# Nanobody design against nucleolar transcription factor 1

Target, nucleolar transcription factor 1: GSSGSSGPKKPPMNGYQKFSQELLSNGELNHLPLKERMVEIGSRWQRISQSQKEHYKKLAEEQQRQYKVHLDLWVKSLSPQDRAAYKEYISNKRKSGPSSG

Starting nanobody, numbered sequentially along the chain: QVQLQESGGGLVEAGGSLRLSCLGSGLTSVIIRVGWFRQAPGKEREFVASILIKVGLTNYADSVKGRFTISRDNAKNTVYLQMSSLKPEDTAVYYCAGLDLFNNRVWGQGTQVTVSS

Modelled complex:
């Protein structure tokens, strides 16, 4: 596995996020300002078929499955000290509520 | 690791046709979207066409609609750009680009298309 310093990138949560990330990444909308890119992406999402939306849902789910595998391998590649720090960071992040400071 | 190679470029008279190919091992198993881009001398690289490999959803730049067709042959790990009614302003280096599941993009080396008047 990779020993990247920042861990694996988090996957999209749903098909729309996958669709959006894909179009922003492949460069086909780069001729548009960012605000117009987001409008175009939303418009396209409304026009694609239900089966195409389901395809993007499945891509997001596959990316989520692969992320879990990659994350596990990355965690196992950490020193025991770094692994403990990562687990503490994740636990604190899940327990974090609104802070007065 | 996916590697992409374009072919089919060349010199063609205005009004003529040309078919570009983008070949890559793993193109249909790793890459989810393929696009064609072009860059003329002194200009920025611009989008031409794209295809969603598994379901065939296509998009085209306005400047090529009705003249260019993107297609795929998944058995041959190849994406094609059929160019018709070519104009001198279509002269450029044409690149294919693949996007994988994780939004990593890979570029081919490019193929020159020259349209003479």
């Amino acid at each position: 596995g990779s020993s990247g310093s920042s861990g694996p990138k988090k996957p999209p949560m749903n098909g729309y996020q996958k669709f959006s990330q894909e179009l922003l990444s492949n460069g086909e909308l780069n001729h548009l300002p960012l605000k117009e890119r987001m409008v175009e992406i939303g418009s396209r999402w409304q026009r694609i078929s239900q089966s195409q939306k389901e395809h993007y849902k499945k891509l997001a789910e596959e990316q989520q499955r692969q992320y879990k595998v990659h994350l596990d391998l990355w965690v196992k590649s950490l020193s025991p000290q770094d692994r403990a720090a990562y687990k503490e960071y994740i636990s604190n992040k899940r327990k974090s509520g609104p802070s007065s400071g | 690791q996916v590697q992409l190679q374009e072919s089919g470029g060349g010199l063609v008279e205005a009004g003529g046709s040309l078919r570009l190919s983008c070949l890559g091992s793993g193109l249909t198993s790793v890459i989810i979207r393929v696009g064609w881009f072009r860059q003329a001398p002194g200009k920025e690289r611009e989008f031409v066409a794209s295809i969603l490999i598994k379901v065939g959803l296509t998009n085209y730049a306005d400047s090529v609609k009705g003249r260019f067709t993107i297609s795929r042959d998944n058995a041959k790990n190849t994406v094609y750009l059929q160019m018709s009614s070519l104009k001198p302003e279509d002269t450029a280096v044409y690149y294919c680009a693949g996007l994988d599941l994780f939004n990593n993009r890979v570029w081919g080396q490019g193929t020159q298309v020259t349209v003479s008047s």

All structures and effects described here come from computational prediction, not from measurement.

## Ile32→Leu

Ile32→Leu, in the nanobody's CDR1, leaves predicted affinity about the same. Both side chains rest against Leu59 on a target helix, as suits two hydrophobic residues of equal size. Elsewhere, binder Asn103 loses its hydrogen bond to target Lys18 and its contact with Gln21, at no evident net cost. The starting sequence remains the working design.

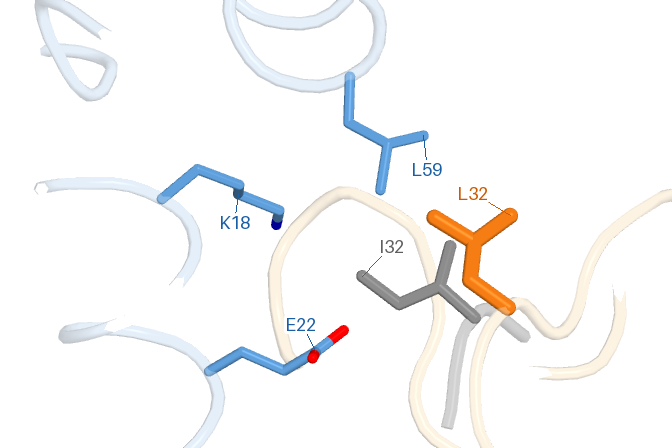
Ile32→Leu with target Lys18, Glu22 and Leu59, showing the old side chain in gray, the new one in orange and the target's residues in blue. Here and below, any dashes link polar atoms that lie close in one sampled model; the discussion ignores those that don't recur across predictions.

## Lys54→Tyr

With Lys54→Tyr in CDR2, the nanobody is far less likely to bind, by the model. The lysine lies against target His55, whereas the tyrosine candidate cannot be placed reliably on the target. A rigid aromatic ring may not fit where a flexible chain does, though there are no new contacts to confirm this. Lys54 stays.

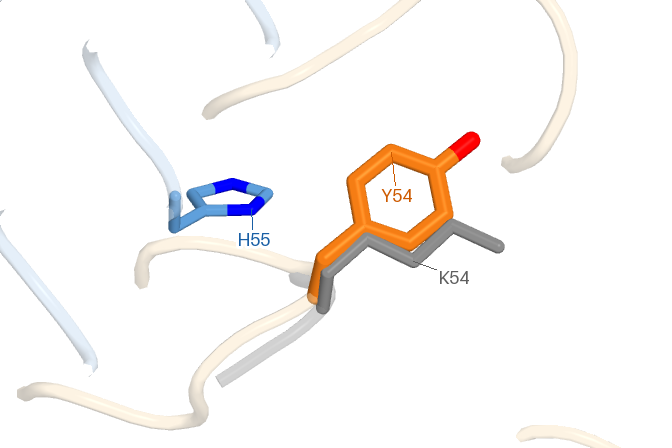
Lys54→Tyr near target His55, with the candidate laid onto the earlier design's pose.

## Phe102→Leu

The CDR3 edit Phe102→Leu is expected to make little difference to affinity. Phenylalanine reaches target Gln63, Gln66 and His70, while the smaller leucine keeps only Gln63. Binder Leu57 also picks up a contact with target Ile48. Either that compensates or the lost ring contacts contribute little. The edit is not carried forward.

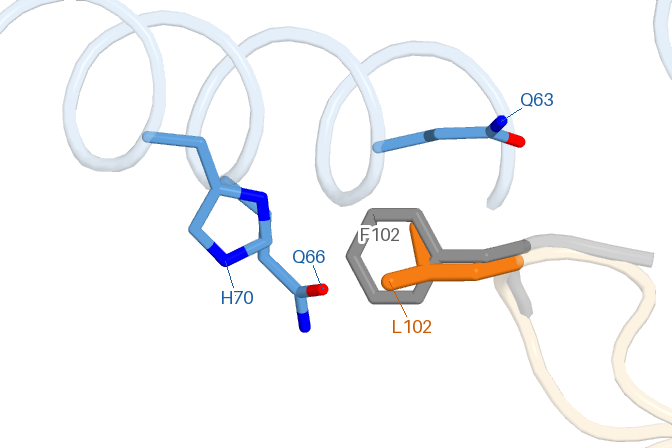
Phe102→Leu with target Gln63, Gln66 and His70.

## Ile32→Asn and Leu99→Arg

Combining Ile32→Asn in CDR1 with Leu99→Arg in CDR3 gives a much lower predicted affinity. In the working design, Ile32 touches target Leu59, and Leu99 sits against Glu22 and Ser25. The candidate has no dependable binding geometry. Both edits replace a hydrophobic side chain with a polar or charged one, which could be costly to bury, but their effects cannot be separated. Neither is kept.

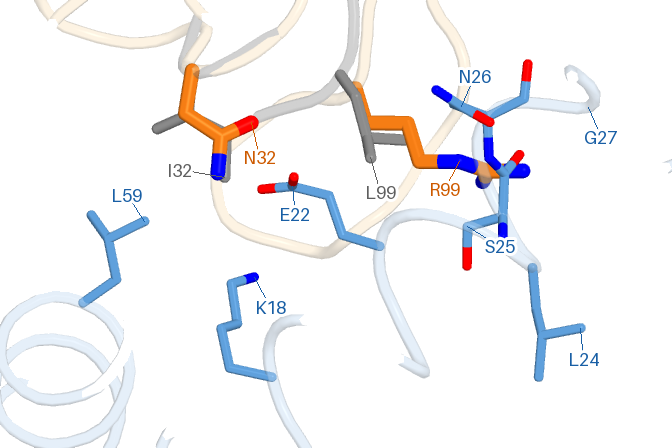
Leu99→Arg and Ile32→Asn, laid onto the earlier design's pose, with target residues including Glu22, Ser25 and Leu59.

## Phe102→Trp

Phe102→Trp in CDR3 is expected to enhance affinity greatly. Tryptophan keeps the contact with target Gln63, gives up His70 and extends to Lys9 and Pro11 in a loop near the target's N-terminus. It also hydrogen-bonds to Gln66, which phenylalanine only touches. The indole offers a broader surface and an NH donor, and probably helps by spanning loop and helix.

Nearby, binder Asn103 trades its contacts with target Lys18 and Gln21 for a hydrogen bond to Ser25, and binder Leu99 loses touch with Ser25. This candidate becomes the working design.

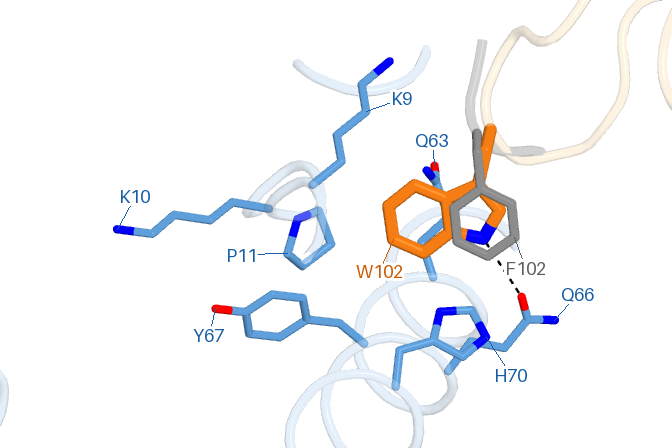
Phe102→Trp with target residues including Lys9, Pro11, Gln63, Gln66 and His70.

## Leu101→Phe

Predicted affinity is far lower with Leu101→Phe, at the neighbouring CDR3 position. Leucine nestles against target Leu59, Glu62 and Gln63, while its backbone hydrogen-bonds to Lys18 and Gln63. With phenylalanine, the model finds no convincing complex. The ring may be too bulky to let the backbone approach its partners. Leu101 is retained.

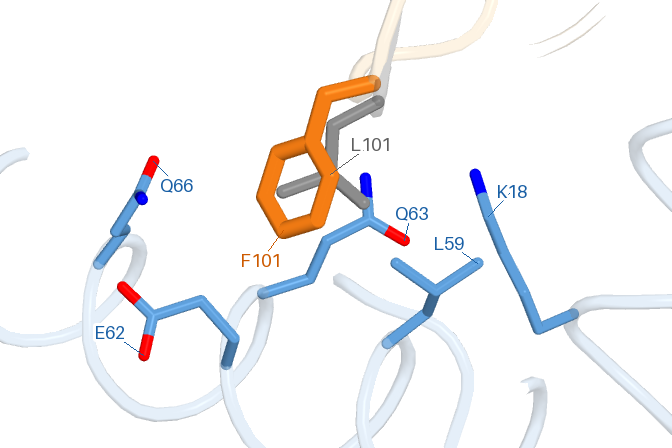
Leu101→Phe with target Lys18, Leu59, Glu62, Gln63 and Gln66.

## Leu101→Thr

Leu101→Thr makes the nanobody much less likely to bind, by the model. Its placement is again uncertain. Threonine is shorter, more polar and branched next to the backbone, so it may not cover target Leu59, Glu62 and Gln63 as leucine does. Together with the phenylalanine result, this suggests that the site needs a close match in shape. The working design is unchanged.

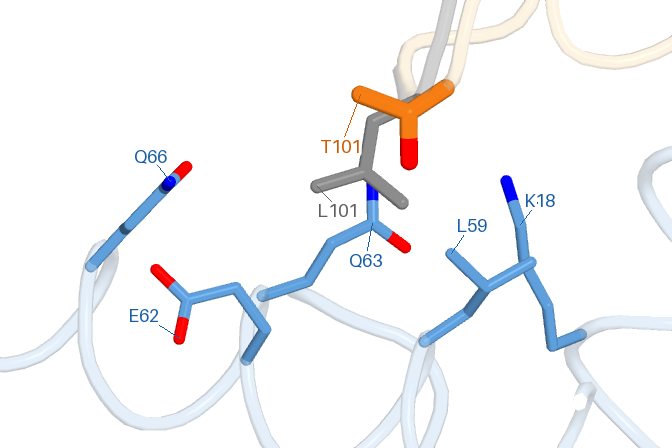
Leu101→Thr with target Lys18, Leu59, Glu62, Gln63 and Gln66.

## Arg33→Ser and Leu101→Phe

Together, Arg33→Ser in CDR1 and Leu101→Phe in CDR3 are expected to reduce affinity sharply. Arg33 forms a salt bridge with target Glu22, hydrogen-bonds to Tyr56 and touches Asn26. Serine has neither the charge nor the reach for this role, and no trustworthy complex emerges. However, Leu101→Phe has the same effect alone, so the cost of losing the arginine is unknown. Both edits are dropped.

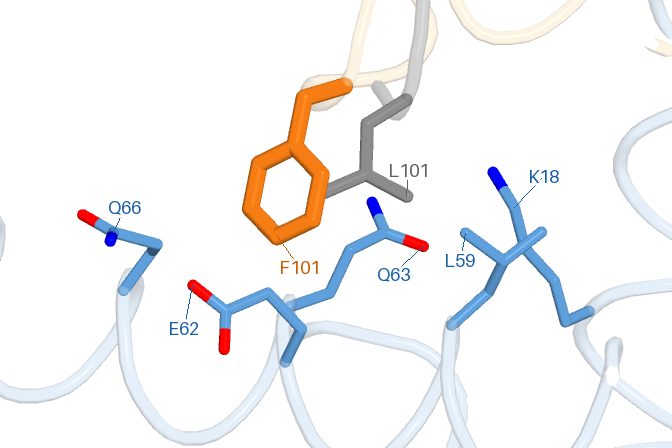
Leu101→Phe with target Lys18, Leu59, Glu62, Gln63 and Gln66.

## Asn59→His

For Asn59→His in the binder's CDR2, predicted affinity is essentially unchanged. Asparagine touches target Glu28 and hydrogen-bonds to Arg44. Histidine keeps that hydrogen bond and leans on Arg44 instead of Glu28. Both side chains can accept a hydrogen bond, which may be why they are interchangeable here. The working design keeps Asn59.

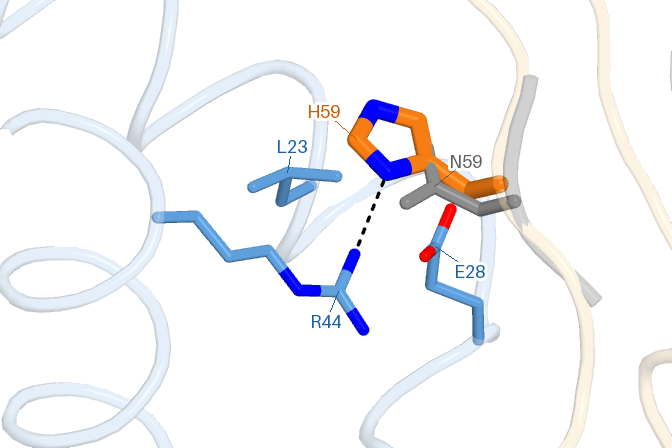
Binder Asn59→His with target Leu23, Glu28 and Arg44.

## Leu52→Gly and Arg105→Tyr

A candidate carrying Leu52→Gly in CDR2 and Arg105→Tyr in CDR3 is far less likely to bind, by the model. Binder Leu52 lies against target His55 and Tyr56, and Arg105 hydrogen-bonds to the backbone of Ser25 and Asn26 at the end of a target helix. The edited nanobody has no well-defined position on the target. Glycine removes a hydrophobic surface and may loosen the loop, while tyrosine lacks arginine's charged group of donors. Either could be responsible, and neither is kept.

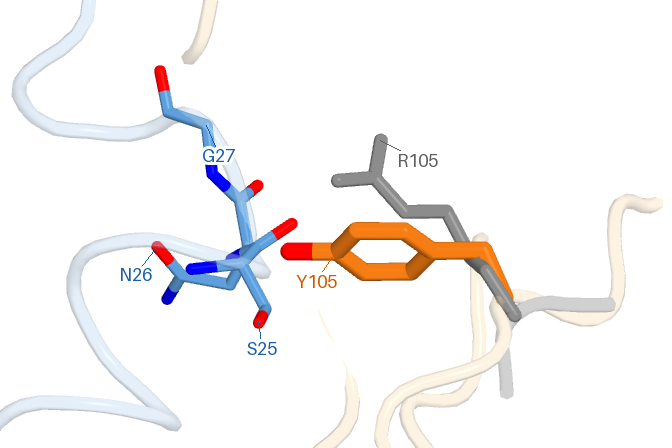
Arg105→Tyr with target Ser25, Asn26 and Gly27, laid onto the earlier design's pose.

## Leu99→Phe and Arg105→Gln

The CDR3 pair Leu99→Phe and Arg105→Gln leaves predicted affinity roughly level. Phenylalanine touches target Asn26, as leucine does in the working design. Glutamine loses arginine's hydrogen bonds to the backbone of Ser25 and Asn26, and only grazes Ser25. Those bonds therefore seem dispensable, unless the larger ring at position 99 offsets their loss. The pair is not adopted.

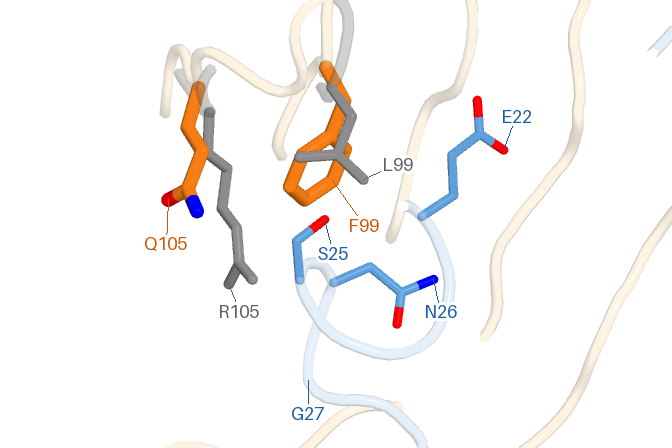
Arg105→Gln and Leu99→Phe with target Glu22, Ser25, Asn26 and Gly27.

## Leu52→Met

Leu52→Met in CDR2 is expected neither to enhance nor to reduce affinity appreciably. Methionine meets the same target residues as leucine, His55 and Tyr56. A flexible hydrophobic chain of similar volume apparently covers these rings equally well. The working design retains leucine.

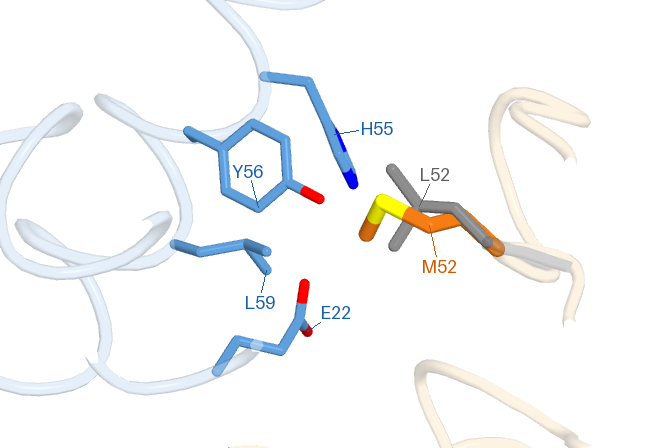
Leu52→Met with target Glu22, His55, Tyr56 and Leu59.

## Ile32→Lys and Ile53→Pro

With Ile32→Lys in CDR1 and Ile53→Pro in CDR2, predicted affinity is higher. Lysine keeps the contact with target Leu59, presumably through the hydrocarbon part of its side chain. Position 53 makes no lasting contact with the target as either isoleucine or proline. Elsewhere, binder Arg33 gains a salt bridge with target Glu28, and binder Leu52 loses contact with His55.

Proline may stiffen CDR2, and the new salt bridge may help, but the gain cannot be assigned to either edit alone. Both enter the working design.

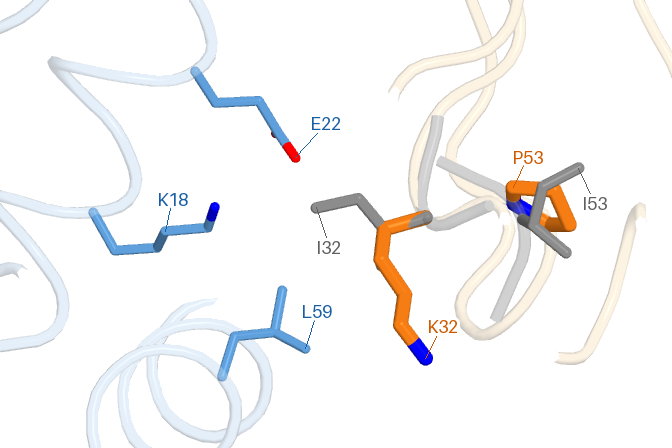
Ile32→Lys and Ile53→Pro with target Lys18, Glu22 and Leu59.

## Trp102→Phe

Trp102→Phe, which restores the starting residue in CDR3, is expected to reduce affinity substantially. Phenylalanine settles back against target Gln63, Gln66 and His70. It loses the contacts with Lys9 and Pro11, the hydrogen bond to Gln66 and a backbone hydrogen bond to Lys9. Binder Leu101 also loses its backbone hydrogen bond to Gln63. This supports the idea that tryptophan both engages the target's loop and seats CDR3 against the helix. Trp102 stays.

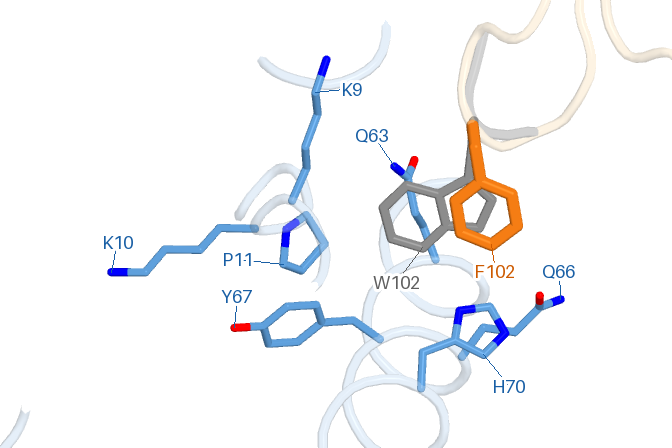
Trp102→Phe with target residues including Lys9, Pro11, Gln63, Gln66 and His70.

## Lys32→Leu and Trp102→Phe

Predicted affinity is much lower when Lys32→Leu in CDR1 accompanies Trp102→Phe in CDR3. The edits replace the lysine lying on target Leu59 and the tryptophan reaching Lys9, Pro11 and Gln66. Unlike the candidate with Trp102→Phe alone, this one cannot be positioned with confidence, which hints that Lys32 contributes. Losing tryptophan is already enough for a large drop, however, so lysine's share remains uncertain. Neither edit is carried forward.

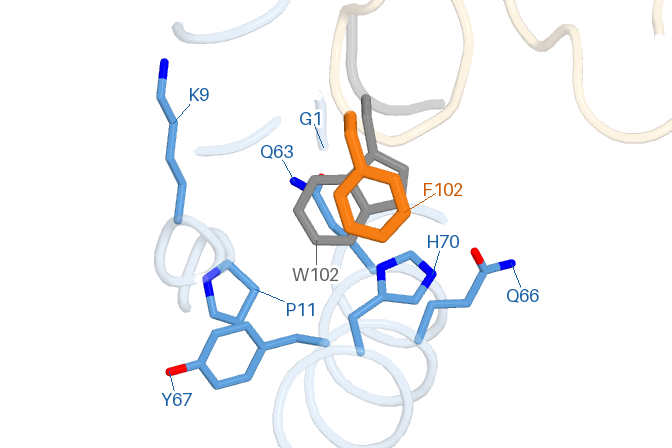
Trp102→Phe with target residues including Lys9, Pro11, Gln63, Gln66 and His70.

## Val55→Asp

By the model, Val55→Asp in CDR2 leaves the nanobody far less likely to bind. The binder's valine rests against target His55, and the aspartate candidate yields no reliable arrangement of the chains. A plausible reason is that a carboxylate is costly to pull out of water at a site suited to a small nonpolar group. Val55 is retained.

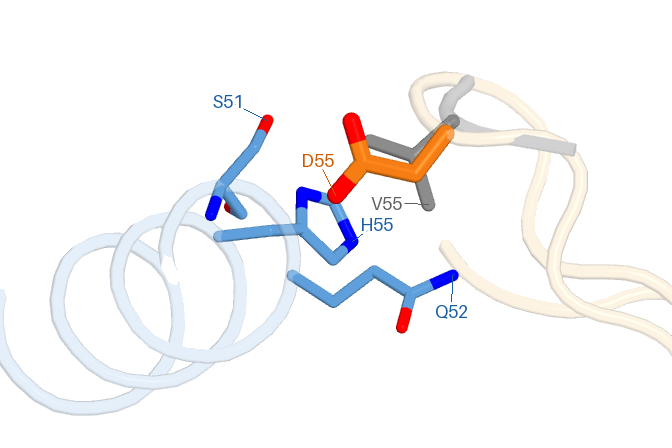
Binder Val55→Asp with target Ser51, Gln52 and His55.

## Leu52→Val

Leu52→Val in CDR2 is expected to enhance affinity. In the working design leucine touches target Tyr56, whereas valine touches His55 instead. Binder Val55 also gains a contact with target Gln52. Since the longer methionine brought no gain in an earlier background, the compact valine may let CDR2 sit more snugly against this helix. The edit joins the working design.

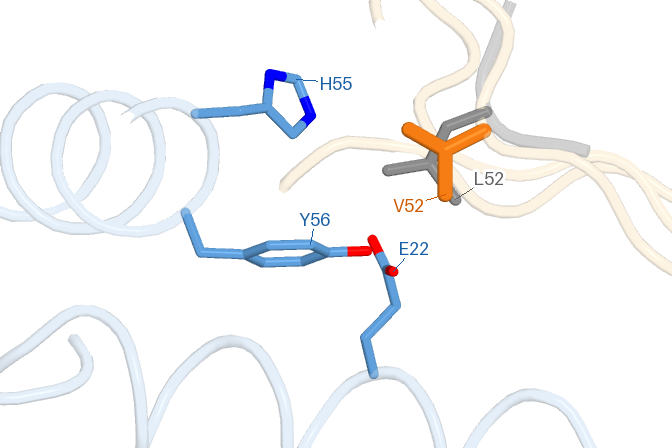
Leu52→Val with target Glu22, His55 and Tyr56.

## The resulting design

The best design overall carries Ile32→Lys, Leu52→Val, Ile53→Pro and Phe102→Trp. Its predicted affinity is far higher than that of the starting nanobody, and its interface is modelled with confidence.

Final sequence: QVQLQESGGGLVEAGGSLRLSCLGSGLTSVIKRVGWFRQAPGKEREFVASIVPKVGLTNYADSVKGRFTISRDNAKNTVYLQMSSLKPEDTAVYYCAGLDLWNNRVWGQGTQVTVSS

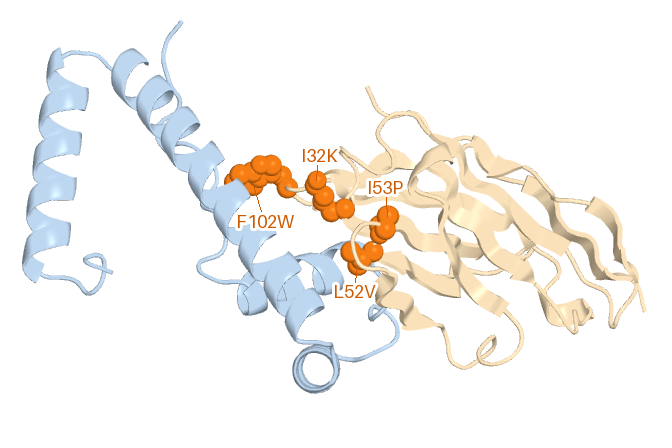
The whole final complex, with the target in pale blue, the binder in pale orange and the side chains that differ from the start as orange spheres.

## What this target wants from a binder

In CDR3, the predictions favor tryptophan at position 102, linking target Lys9 and Pro11 to Gln63 and Gln66. Beside it they favor leucine at 101, with its side chain against target Leu59, Glu62 and Gln63 and its backbone bonded to Lys18 and Gln63.

In CDR2, they favor compact hydrophobic residues facing target His55 and Gln52, with valine at binder positions 52 and 55, alongside Lys54. Lys32 and Pro53 are favored as a pair. Binder Arg33 pairs with target Glu22 and Glu28, so a long positive side chain looks well suited there, although it is never edited alone. Binder position 59 takes either asparagine or histidine as a partner for target Arg44.

The predictions argue against phenylalanine or threonine at binder position 101, tyrosine at 54, aspartate at 55 and a return to phenylalanine at 102. They also disfavor Asn32 with Arg99, and Gly52 with Tyr105, though only as combinations.